# Refining an antibody Fv against the pilin FimA

The starting design is an antibody Fv modelled against FimA, a P pilus assembly protein from Yersiniaceae. Nothing here is measured: structures and binding outcomes alike are computed.

Target sequence (possibly one domain): MWGSVAGRKAFELAFNQCPAGLASIGYSFAATTQVLDAANGVVAPNATSSAGGVGIQLLRGNNLPVTFGTVYLLDNYNSSAKANYRVPMQAGLFQVGNAVTAGTANTAITFTLNYK

Starting design: VH: QVQLVQSGAEVKKPGSSVKVSCKASGGSLSNYRIGWVRQAPGQGLEWVGSVLADYGVPNYARKFQGRVTITADKSSNIAYMELTSLRFEDTAVYYCARGRKYNLYGILVSSFATFDVWGQGTTVTVSS VL: QSALTQPPSASGSPGQSVTISCTGTYNNIGNYDEVSWYQQHAGKVPKLMIFEVSKRPSGVPDRFSGSKSGNTASLTVSGLQAEDEADYYCSSVEAGTLVAVFGGGTKLTVL

Modelled complex:
Amino acid sequence: MWGSVAGRKAFELAFNQCPAGLASIGYSFAATTQVLDAANGVVAPNATSSAGGVGIQLLRGNNLPVTFGTVYLLDNYNSSAKANYRVPMQAGLFQVGNAVTAGTANTAITFTLNYK
Amino acid sequence: QVQLVQSGAEVKKPGSSVKVSCKASGGSLSNYRIGWVRQAPGQGLEWVGSVLADYGVPNYARKFQGRVTITADKSSNIAYMELTSLRFEDTAVYYCARGRKYNLYGILVSSFATFDVWGQGTTVTVSS
Amino acid sequence: QSALTQPPSASGSPGQSVTISCTGTYNNIGNYDEVSWYQQHAGKVPKLMIFEVSKRPSGVPDRFSGSKSGNTASLTVSGLQAEDEADYYCSSVEAGTLVAVFGGGTKLTVL
């Protein structure tokens, strides 16, 4: 029941025109809805959502859950040139109750870039 | 109603390059992923790569990395695939195709492998 | 070798059902609900028949259905008709790299 996963799909973040000359570029995530399961990267659907018994799980491209507040480093950052980068991500439904009811499930996540 | 219209057939010598165009009409490429899929004679479908049209960040199949460049110009509504150092085995029909849009839990996504609109194909023949 | 394995051929008589399998790994079919099926008649462009494992685009008859179990997706064509004779391809996404992968294709013959 708790922890059943469905509807997992891939997406990506695009970081365009990232400056040269930095030591690194980091990125972090903050939830705008209640964190239901921090270890599994699960947040509650927003107030306009209609599905019941589910959270939204956010994962990195390596299948690891996002830890909200953690600064991840941009892989393959090349400090020699201005460039574009992509970061593979995943999202899915995560069961957080004994019963799931059909409906919409949406959230928003705050995303912060850290230039060093 | 969106259509993808590709440039005409090409005959090329080994070692040369080809650039195939894919123009959208009846709709915009904005917020779409454009994929390139080829099919050699008598063979199946093979994904070459893709680009998110708005951001110009491509993704390529490993076997084509270093030889392929996929771009898009959203202002002209045209995507391109350029393949260099052509070989006999590059003889194929090359399709462009549009990734289906959907809402993923509040995130607008254009699919990586679900192509809802296909171009007519461009035959590239590599011969001496 | 295709990343997704399909039988090279399948056949059935008019009115029967035929199921075409597409076997991948956890890192594509098992992990993601992005599983699609394409129909390609000889000399024609591919047409999307099934997306998100089991959904049909508008205009695709409901005798085409899709499912998956573990790392295997299936396309079932019921009420087989002569116009269903074509090549069928599955597709998915590889985890981590987000590259698209296709099956090797299945030639469906209507007897």

Binder residues are marked HC (heavy chain) or LC (light chain), and unmarked residues are the target's. Numbering is sequential along each chain.

The Fv straddles the target strand from Arg8 to Glu12. CDR-H3 covers Phe11, CDR-L1 lies along Arg8 to Ala10, HC Arg33 forms a salt bridge with Glu12, and CDR-H2 reaches Arg86. Each step edits the running best and is compared with it.

## Step 1

The edits are HC Tyr105Ile + LC Leu98Asn. The tyrosine touches Ile56, Ala91, Gly92 and Leu93 and hydrogen-bonds to the Gly7 backbone; the leucine rests on Pro88. Predicted binding is much stronger, and both edits carry forward.

The isoleucine retains Ile56, Ala91 and a backbone pairing with Thr107. The asparagine keeps Pro88 and adds hydrogen bonds to Glu12 and the Phe11 backbone. Its amide probably satisfies polar groups that leucine cannot, though either edit could drive the gain.

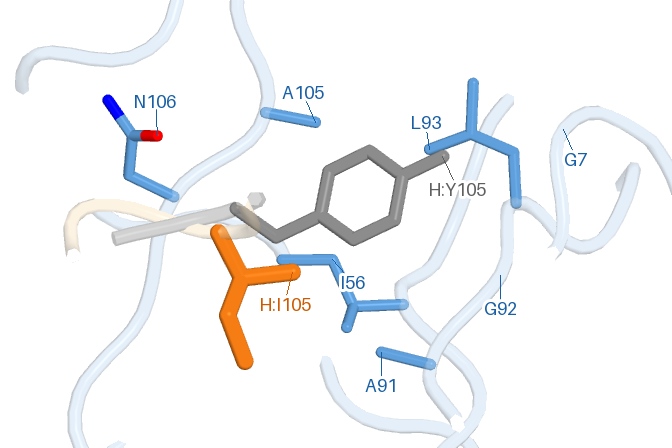
HC Tyr105Ile near Ile56 and Ala91, with the old side chain gray, the new one orange and target residues blue. Here and below, any dashes link polar atoms that lie close in one sampled model; the text follows the consensus of the predictions, so the two can differ.

## Step 2

In HC Asn59Gly + LC Tyr32Phe + LC Glu52Lys, the outgoing asparagine hydrogen-bonds to Arg86, the tyrosine covers Arg8, Lys9, Ala10 and Gln90, and the glutamate grazes Lys9. The set is predicted to be very harmful.

No reliable pose emerges. Placing lysine beside Lys9 and removing the bond to Arg86 are plausible causes.

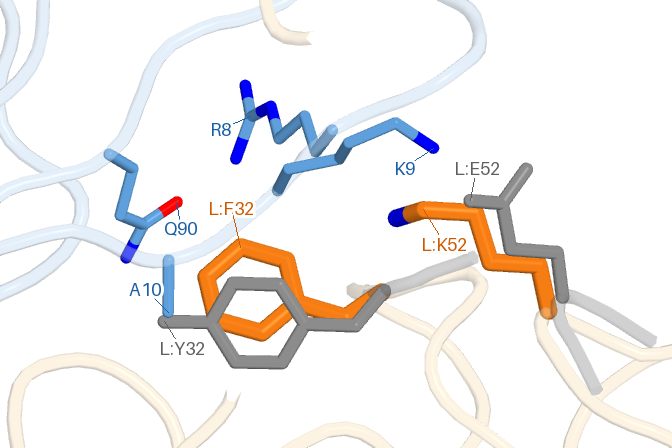
LC Tyr32Phe + LC Glu52Lys near Arg8, Lys9 and Gln90, overlaid on the earlier pose.

## Step 3

Next comes HC Leu52Asn + HC Tyr55Gln + LC Tyr32Phe. The leucine has no lasting contact, HC Tyr55 touches Ala14 and Asn16, and LC Tyr32 covers Arg8 to Ala10 and Gln90. Predicted binding is stronger, making this the running best.

The asparagine brushes Glu12, while the glutamine keeps Ala14 and gains a backbone hydrogen bond with Asn84. Phenylalanine preserves the ring's contacts, suggesting that the hydroxyl is dispensable and that step 2 suffers from its other edits.

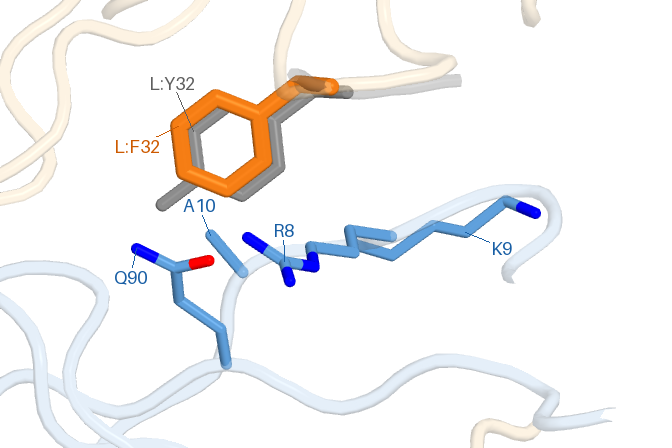
LC Tyr32Phe beside Arg8, Lys9, Ala10 and Gln90.

## Step 4

HC Phe112Tyr + LC Tyr26Phe + LC Glu34Arg changes a ring lying over Ala10 to Glu12, a tyrosine hydrogen-bonded to Arg8, and a glutamate contacting Lys9 and the Ala10 backbone. Predicted binding is much weaker.

The pose is uncertain, but arginine may repel Lys9, and LC Phe26 has no hydroxyl to offer Arg8.

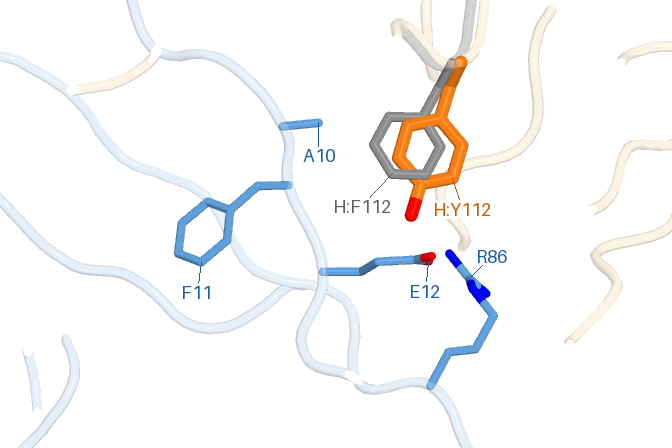
HC Phe112Tyr near Ala10, Phe11 and Glu12, overlaid on the earlier pose.

## Step 5

This step makes HC Val57Leu + HC Leu104Phe + HC Phe112Arg. The valine lies against Asn84 to Arg86, the leucine against Lys9, Phe11 and Ala91, and the phenylalanine against Ala10 to Glu12. Together the edits are predicted to be very harmful.

The arginine gains a salt bridge with Glu12 but leaves Ala10, HC Phe104 loses Phe11, and HC Leu57 retains only Asn84. The Thr107 backbone pairing also goes. A new charge pair apparently cannot repay the lost fit.

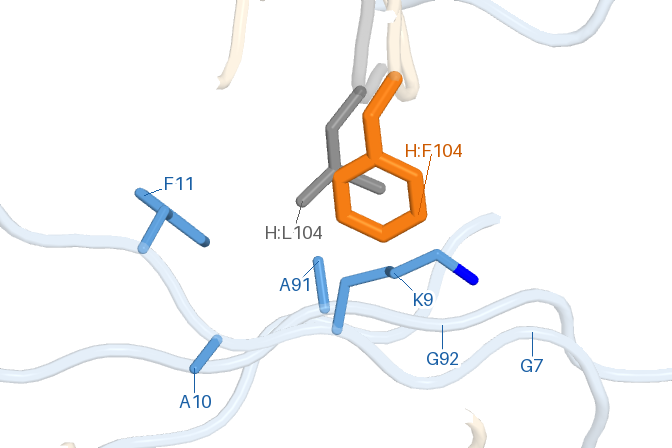
HC Leu104Phe near Lys9, Phe11 and Ala91.

## Step 6

The edits are HC Asn52Tyr + HC Ile105Asn + LC Asn98Asp. HC Asn52 skims Glu12, the isoleucine sits on Ile56 and Ala91, and LC Asn98 hydrogen-bonds to the Phe11 and Met89 backbones. Predicted binding is far weaker, with no dependable pose.

Asparagine probably suits the nonpolar Ile56 patch poorly, and aspartate cannot donate hydrogen bonds as an amide does.

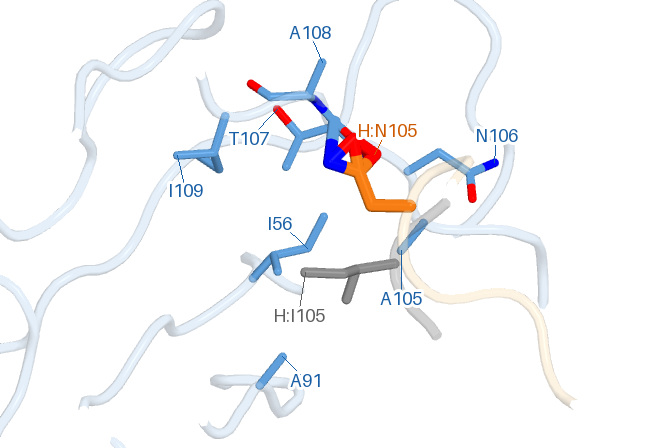
HC Ile105Asn near Ile56, Ala91 and Thr107.

## Step 7

HC Gly56Asn + LC Val99Ala alters residues with no persistent target contact. The pair is predicted to be harmless, with binding about unchanged, and is not kept.

Neither new residue engages the target, which probably explains the tolerance.

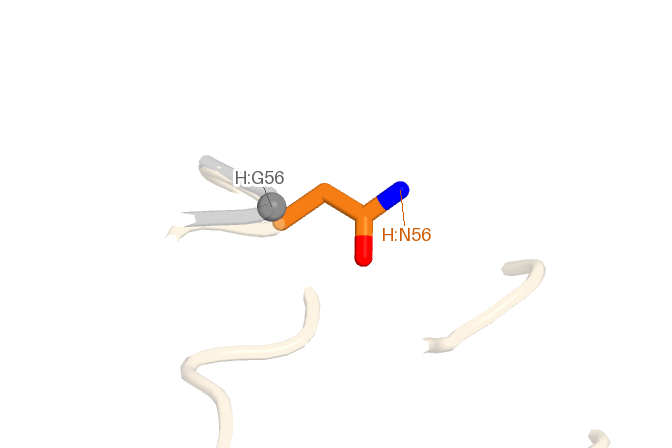
HC Gly56Asn, with no target residue close enough to draw.

## Step 8

In HC Pro58Glu + LC Gly96Pro, the original proline grazes Arg86 and the glycine pairs its backbone with Gly61. The combination is predicted to be helpful and becomes the running best.

LC Pro96 trades that bond for packing on Asn62, the glutamate only brushes Arg86, and HC Asn52 gains a hydrogen bond to Glu12. Proline may stiffen CDR-L3 and glutamate may complement the nearby positive charge, but their effects cannot be separated.

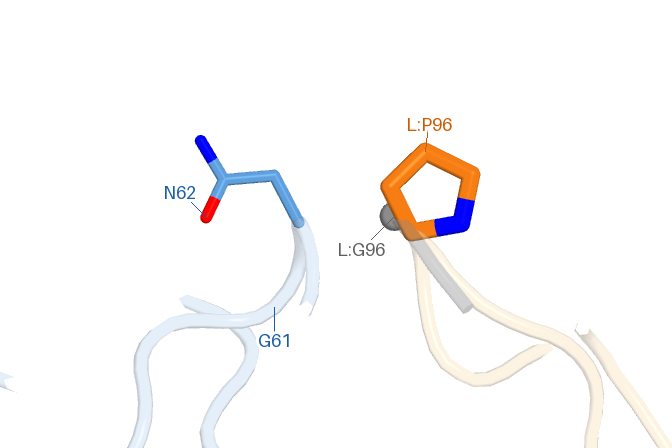
LC Gly96Pro beside Gly61 and Asn62.

## Step 9

HC Arg33Phe + LC Asn98Phe replaces the salt-bridge partner of Glu12 and the amide bonded to the Phe11 and Met89 backbones. Predicted binding is much weaker.

HC Phe33 makes no stable contact, and HC Asn52 loses its bond to Glu12. LC Phe98 touches Ala10, Phe11, Pro88 and Met89 without hydrogen bonding. Extra packing seems a poor substitute for these polar partners.

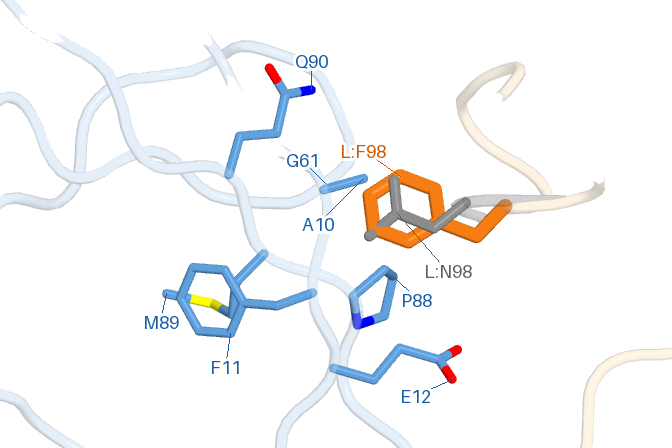
LC Asn98Phe among Ala10, Phe11, Pro88 and Met89.

## Step 10

Next is HC Leu104Phe + LC Phe32Val + LC Asp33Arg. The leucine contacts Lys9, Phe11 and Ala91, the phenylalanine covers Arg8 to Ala10, and the aspartate touches Gly7 and pairs backbones with Arg8. The set is predicted to be very harmful.

The Fv cannot be placed with confidence. Arginine probably repels Arg8 and Lys9, while the other edits may spoil the packing.

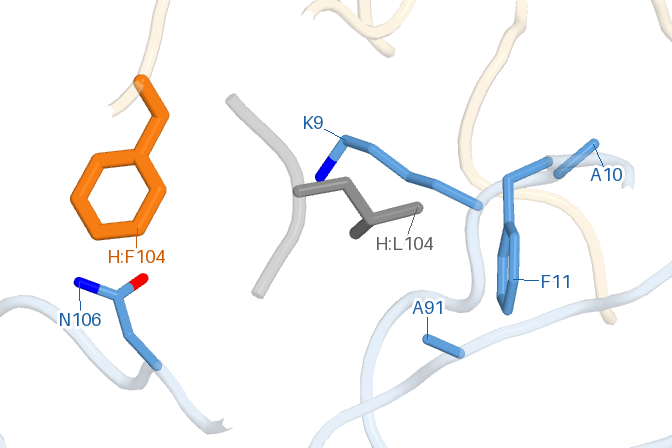
HC Leu104Phe near Lys9, Phe11 and Ala91, overlaid on the earlier pose.

## Step 11

LC Asn31Gln + LC Phe32Trp enlarges an amide hydrogen-bonded to Arg8, Asn63 and Gln90, and the neighbouring ring over Arg8 to Ala10. Predicted binding is weaker.

Both keep their partners, though the Arg8 bond now runs between backbones. Elsewhere, HC Ile105 loses Ala91 and HC Ile107 loses Phe11, so the added bulk may shift how the Fv sits.

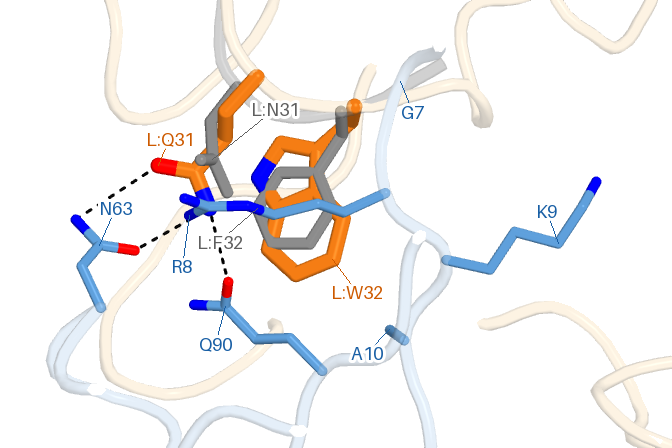
LC Asn31Gln + LC Phe32Trp near Arg8, Asn63 and Gln90.

## Step 12

In LC Tyr26Asn + LC Phe32Gly + LC Val93Ala, the old tyrosine bonds to Arg8, the phenylalanine covers Arg8 to Ala10 and Gln90, and the valine skims Ala10. Predicted binding is far weaker.

No trustworthy pose results. All the side chains shrink, probably removing much of the light chain's support for the strand.

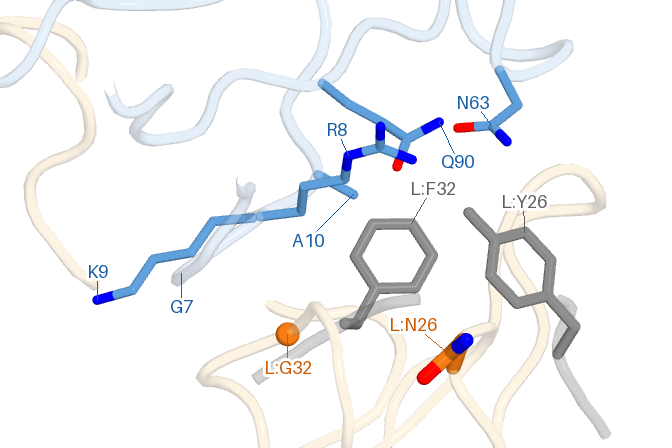
LC Tyr26Asn + LC Phe32Gly near Arg8, Lys9 and Gln90, overlaid on the earlier pose.

## Step 13

HC Ile107Met + LC Asn98Trp changes an isoleucine resting on Phe11 and the amide bonded to the Phe11 and Met89 backbones. The pair is predicted to be harmful.

Methionine keeps Phe11, and tryptophan keeps the backbone bonds while packing more widely, so local contacts do not explain the result. Hydrogen bonds to Arg8, Glu12 and Arg86 disappear elsewhere, perhaps because the large ring displaces neighbouring loops.

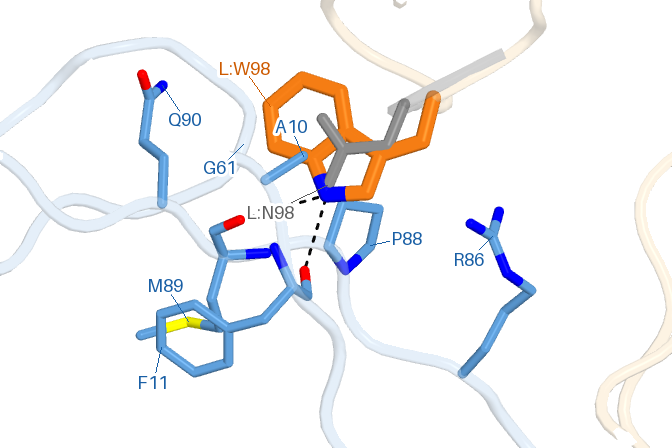
LC Asn98Trp among Phe11, Pro88, Met89 and Gln90.

## Step 14

LC Tyr26Ser + LC Asn98Phe replaces the tyrosine bonded to Arg8 and the same backbone-binding amide. Predicted binding is weaker.

Serine seems too short to reach Arg8. Phenylalanine touches Ala10 and Pro88 to Gln90 but lacks the backbone bonds, and LC Asn31 loses its bonds to Arg8 and Gln90. A thinner polar network is the likely cost.

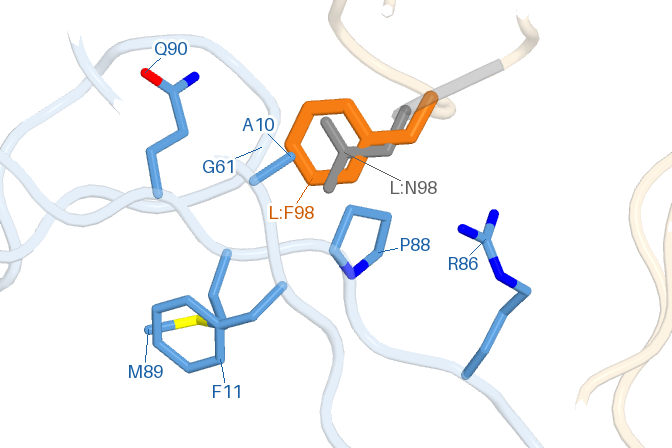
LC Asn98Phe near Ala10, Pro88, Met89 and Gln90.

## Step 15

The edits are HC Arg33Asp + HC Asn59Gln + LC Thr97Ser. The arginine pairs with Glu12, while the asparagine and the threonine's backbone hydrogen-bond to Arg86. The set is predicted to be very harmful.

Serine preserves its bond, glutamine redirects its own to Glu12, and aspartate finds no partner. Replacing a salt bridge with like charges is the most plausible cause.

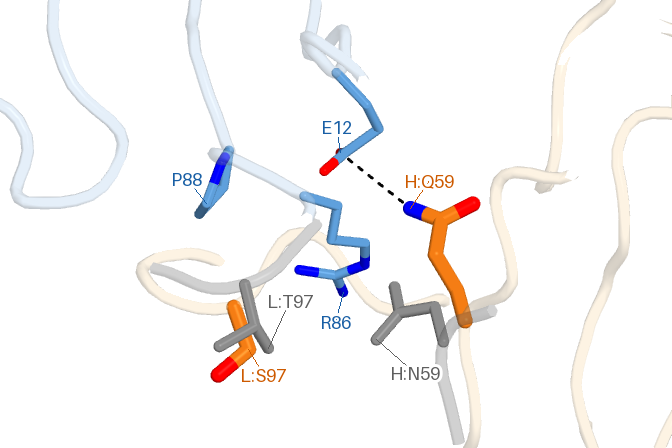
HC Asn59Gln + LC Thr97Ser near Glu12, Arg86 and Pro88.

## Step 16

HC Asn59Arg + LC Phe32Leu alters the amide bonded to Arg86 and the ring covering Arg8 to Ala10 and Gln90. Predicted binding is weaker.

Arginine leaves Arg86 for a salt bridge with Glu12, which loses its bond to HC Asn52, and leucine misses Ala10. The new bridge may merely displace existing interactions.

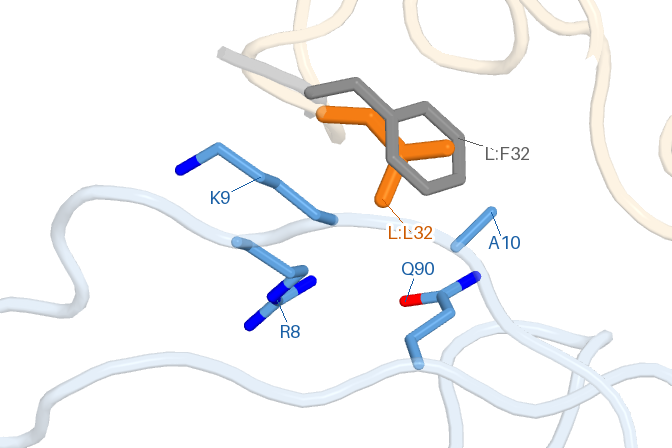
LC Phe32Leu beside Arg8, Lys9, Ala10 and Gln90.

## Step 17

In LC Asn31Glu + LC Pro96Val, the outgoing asparagine links Arg8, Asn63 and Gln90, and the proline rests on Asn62. The pair is predicted to be very harmful.

Glutamate forms a salt bridge with Arg8 but gives up Asn63 and Gln90, while valine touches Gly61 and Asn62. An amide that both donates and accepts probably fits better, and the loop may loosen without proline.

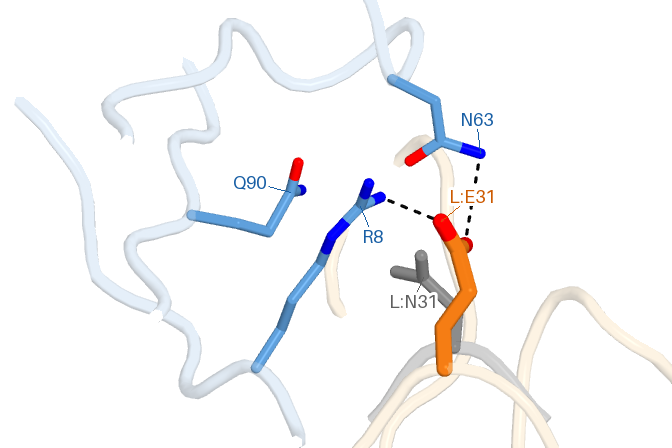
LC Asn31Glu beside Arg8, Asn63 and Gln90.

## What this target wants

The best design comes from step 8, and its predicted binding is much stronger than that of the start. It carries HC Leu52Asn + HC Tyr55Gln + HC Pro58Glu + HC Tyr105Ile + LC Tyr32Phe + LC Gly96Pro + LC Leu98Asn.

Final design: VH: QVQLVQSGAEVKKPGSSVKVSCKASGGSLSNYRIGWVRQAPGQGLEWVGSVNADQGVENYARKFQGRVTITADKSSNIAYMELTSLRFEDTAVYYCARGRKYNLIGILVSSFATFDVWGQGTTVTVSS VL: QSALTQPPSASGSPGQSVTISCTGTYNNIGNFDEVSWYQQHAGKVPKLMIFEVSKRPSGVPDRFSGSKSGNTASLTVSGLQAEDEADYYCSSVEAPTNVAVFGGGTKLTVL

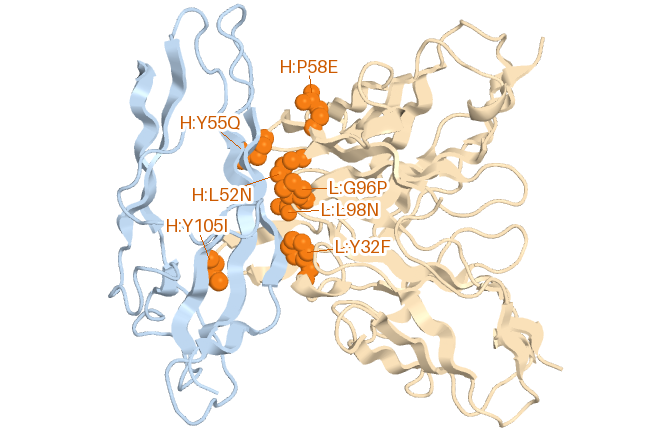
The final complex, with the target pale blue, the binder pale orange and side chains that differ from the start as orange spheres.

Because the edits come in groups, preferences at single positions are inferences. The predictions favor nonpolar side chains of well-matched size: HC Leu104, HC Ile107 and HC Phe112 around Phe11, HC Ile105 on Ile56 and Ala91, and LC Phe32 across Arg8 to Ala10. They also favor HC Arg33 opposite Glu12, LC Tyr26 reaching Arg8 and LC Pro96 against Asn62. Short amides complete the interface: HC Asn52 at Glu12, HC Asn59 at Arg86, LC Asn31 between Arg8, Asn63 and Gln90, and LC Asn98 at the Phe11 and Met89 backbones.

The predictions disfavor positive charges near Arg8 and Lys9, aromatic or acidic residues at LC 98, a much smaller or larger side chain at LC 32, and new salt bridges that sacrifice existing packing or hydrogen bonds.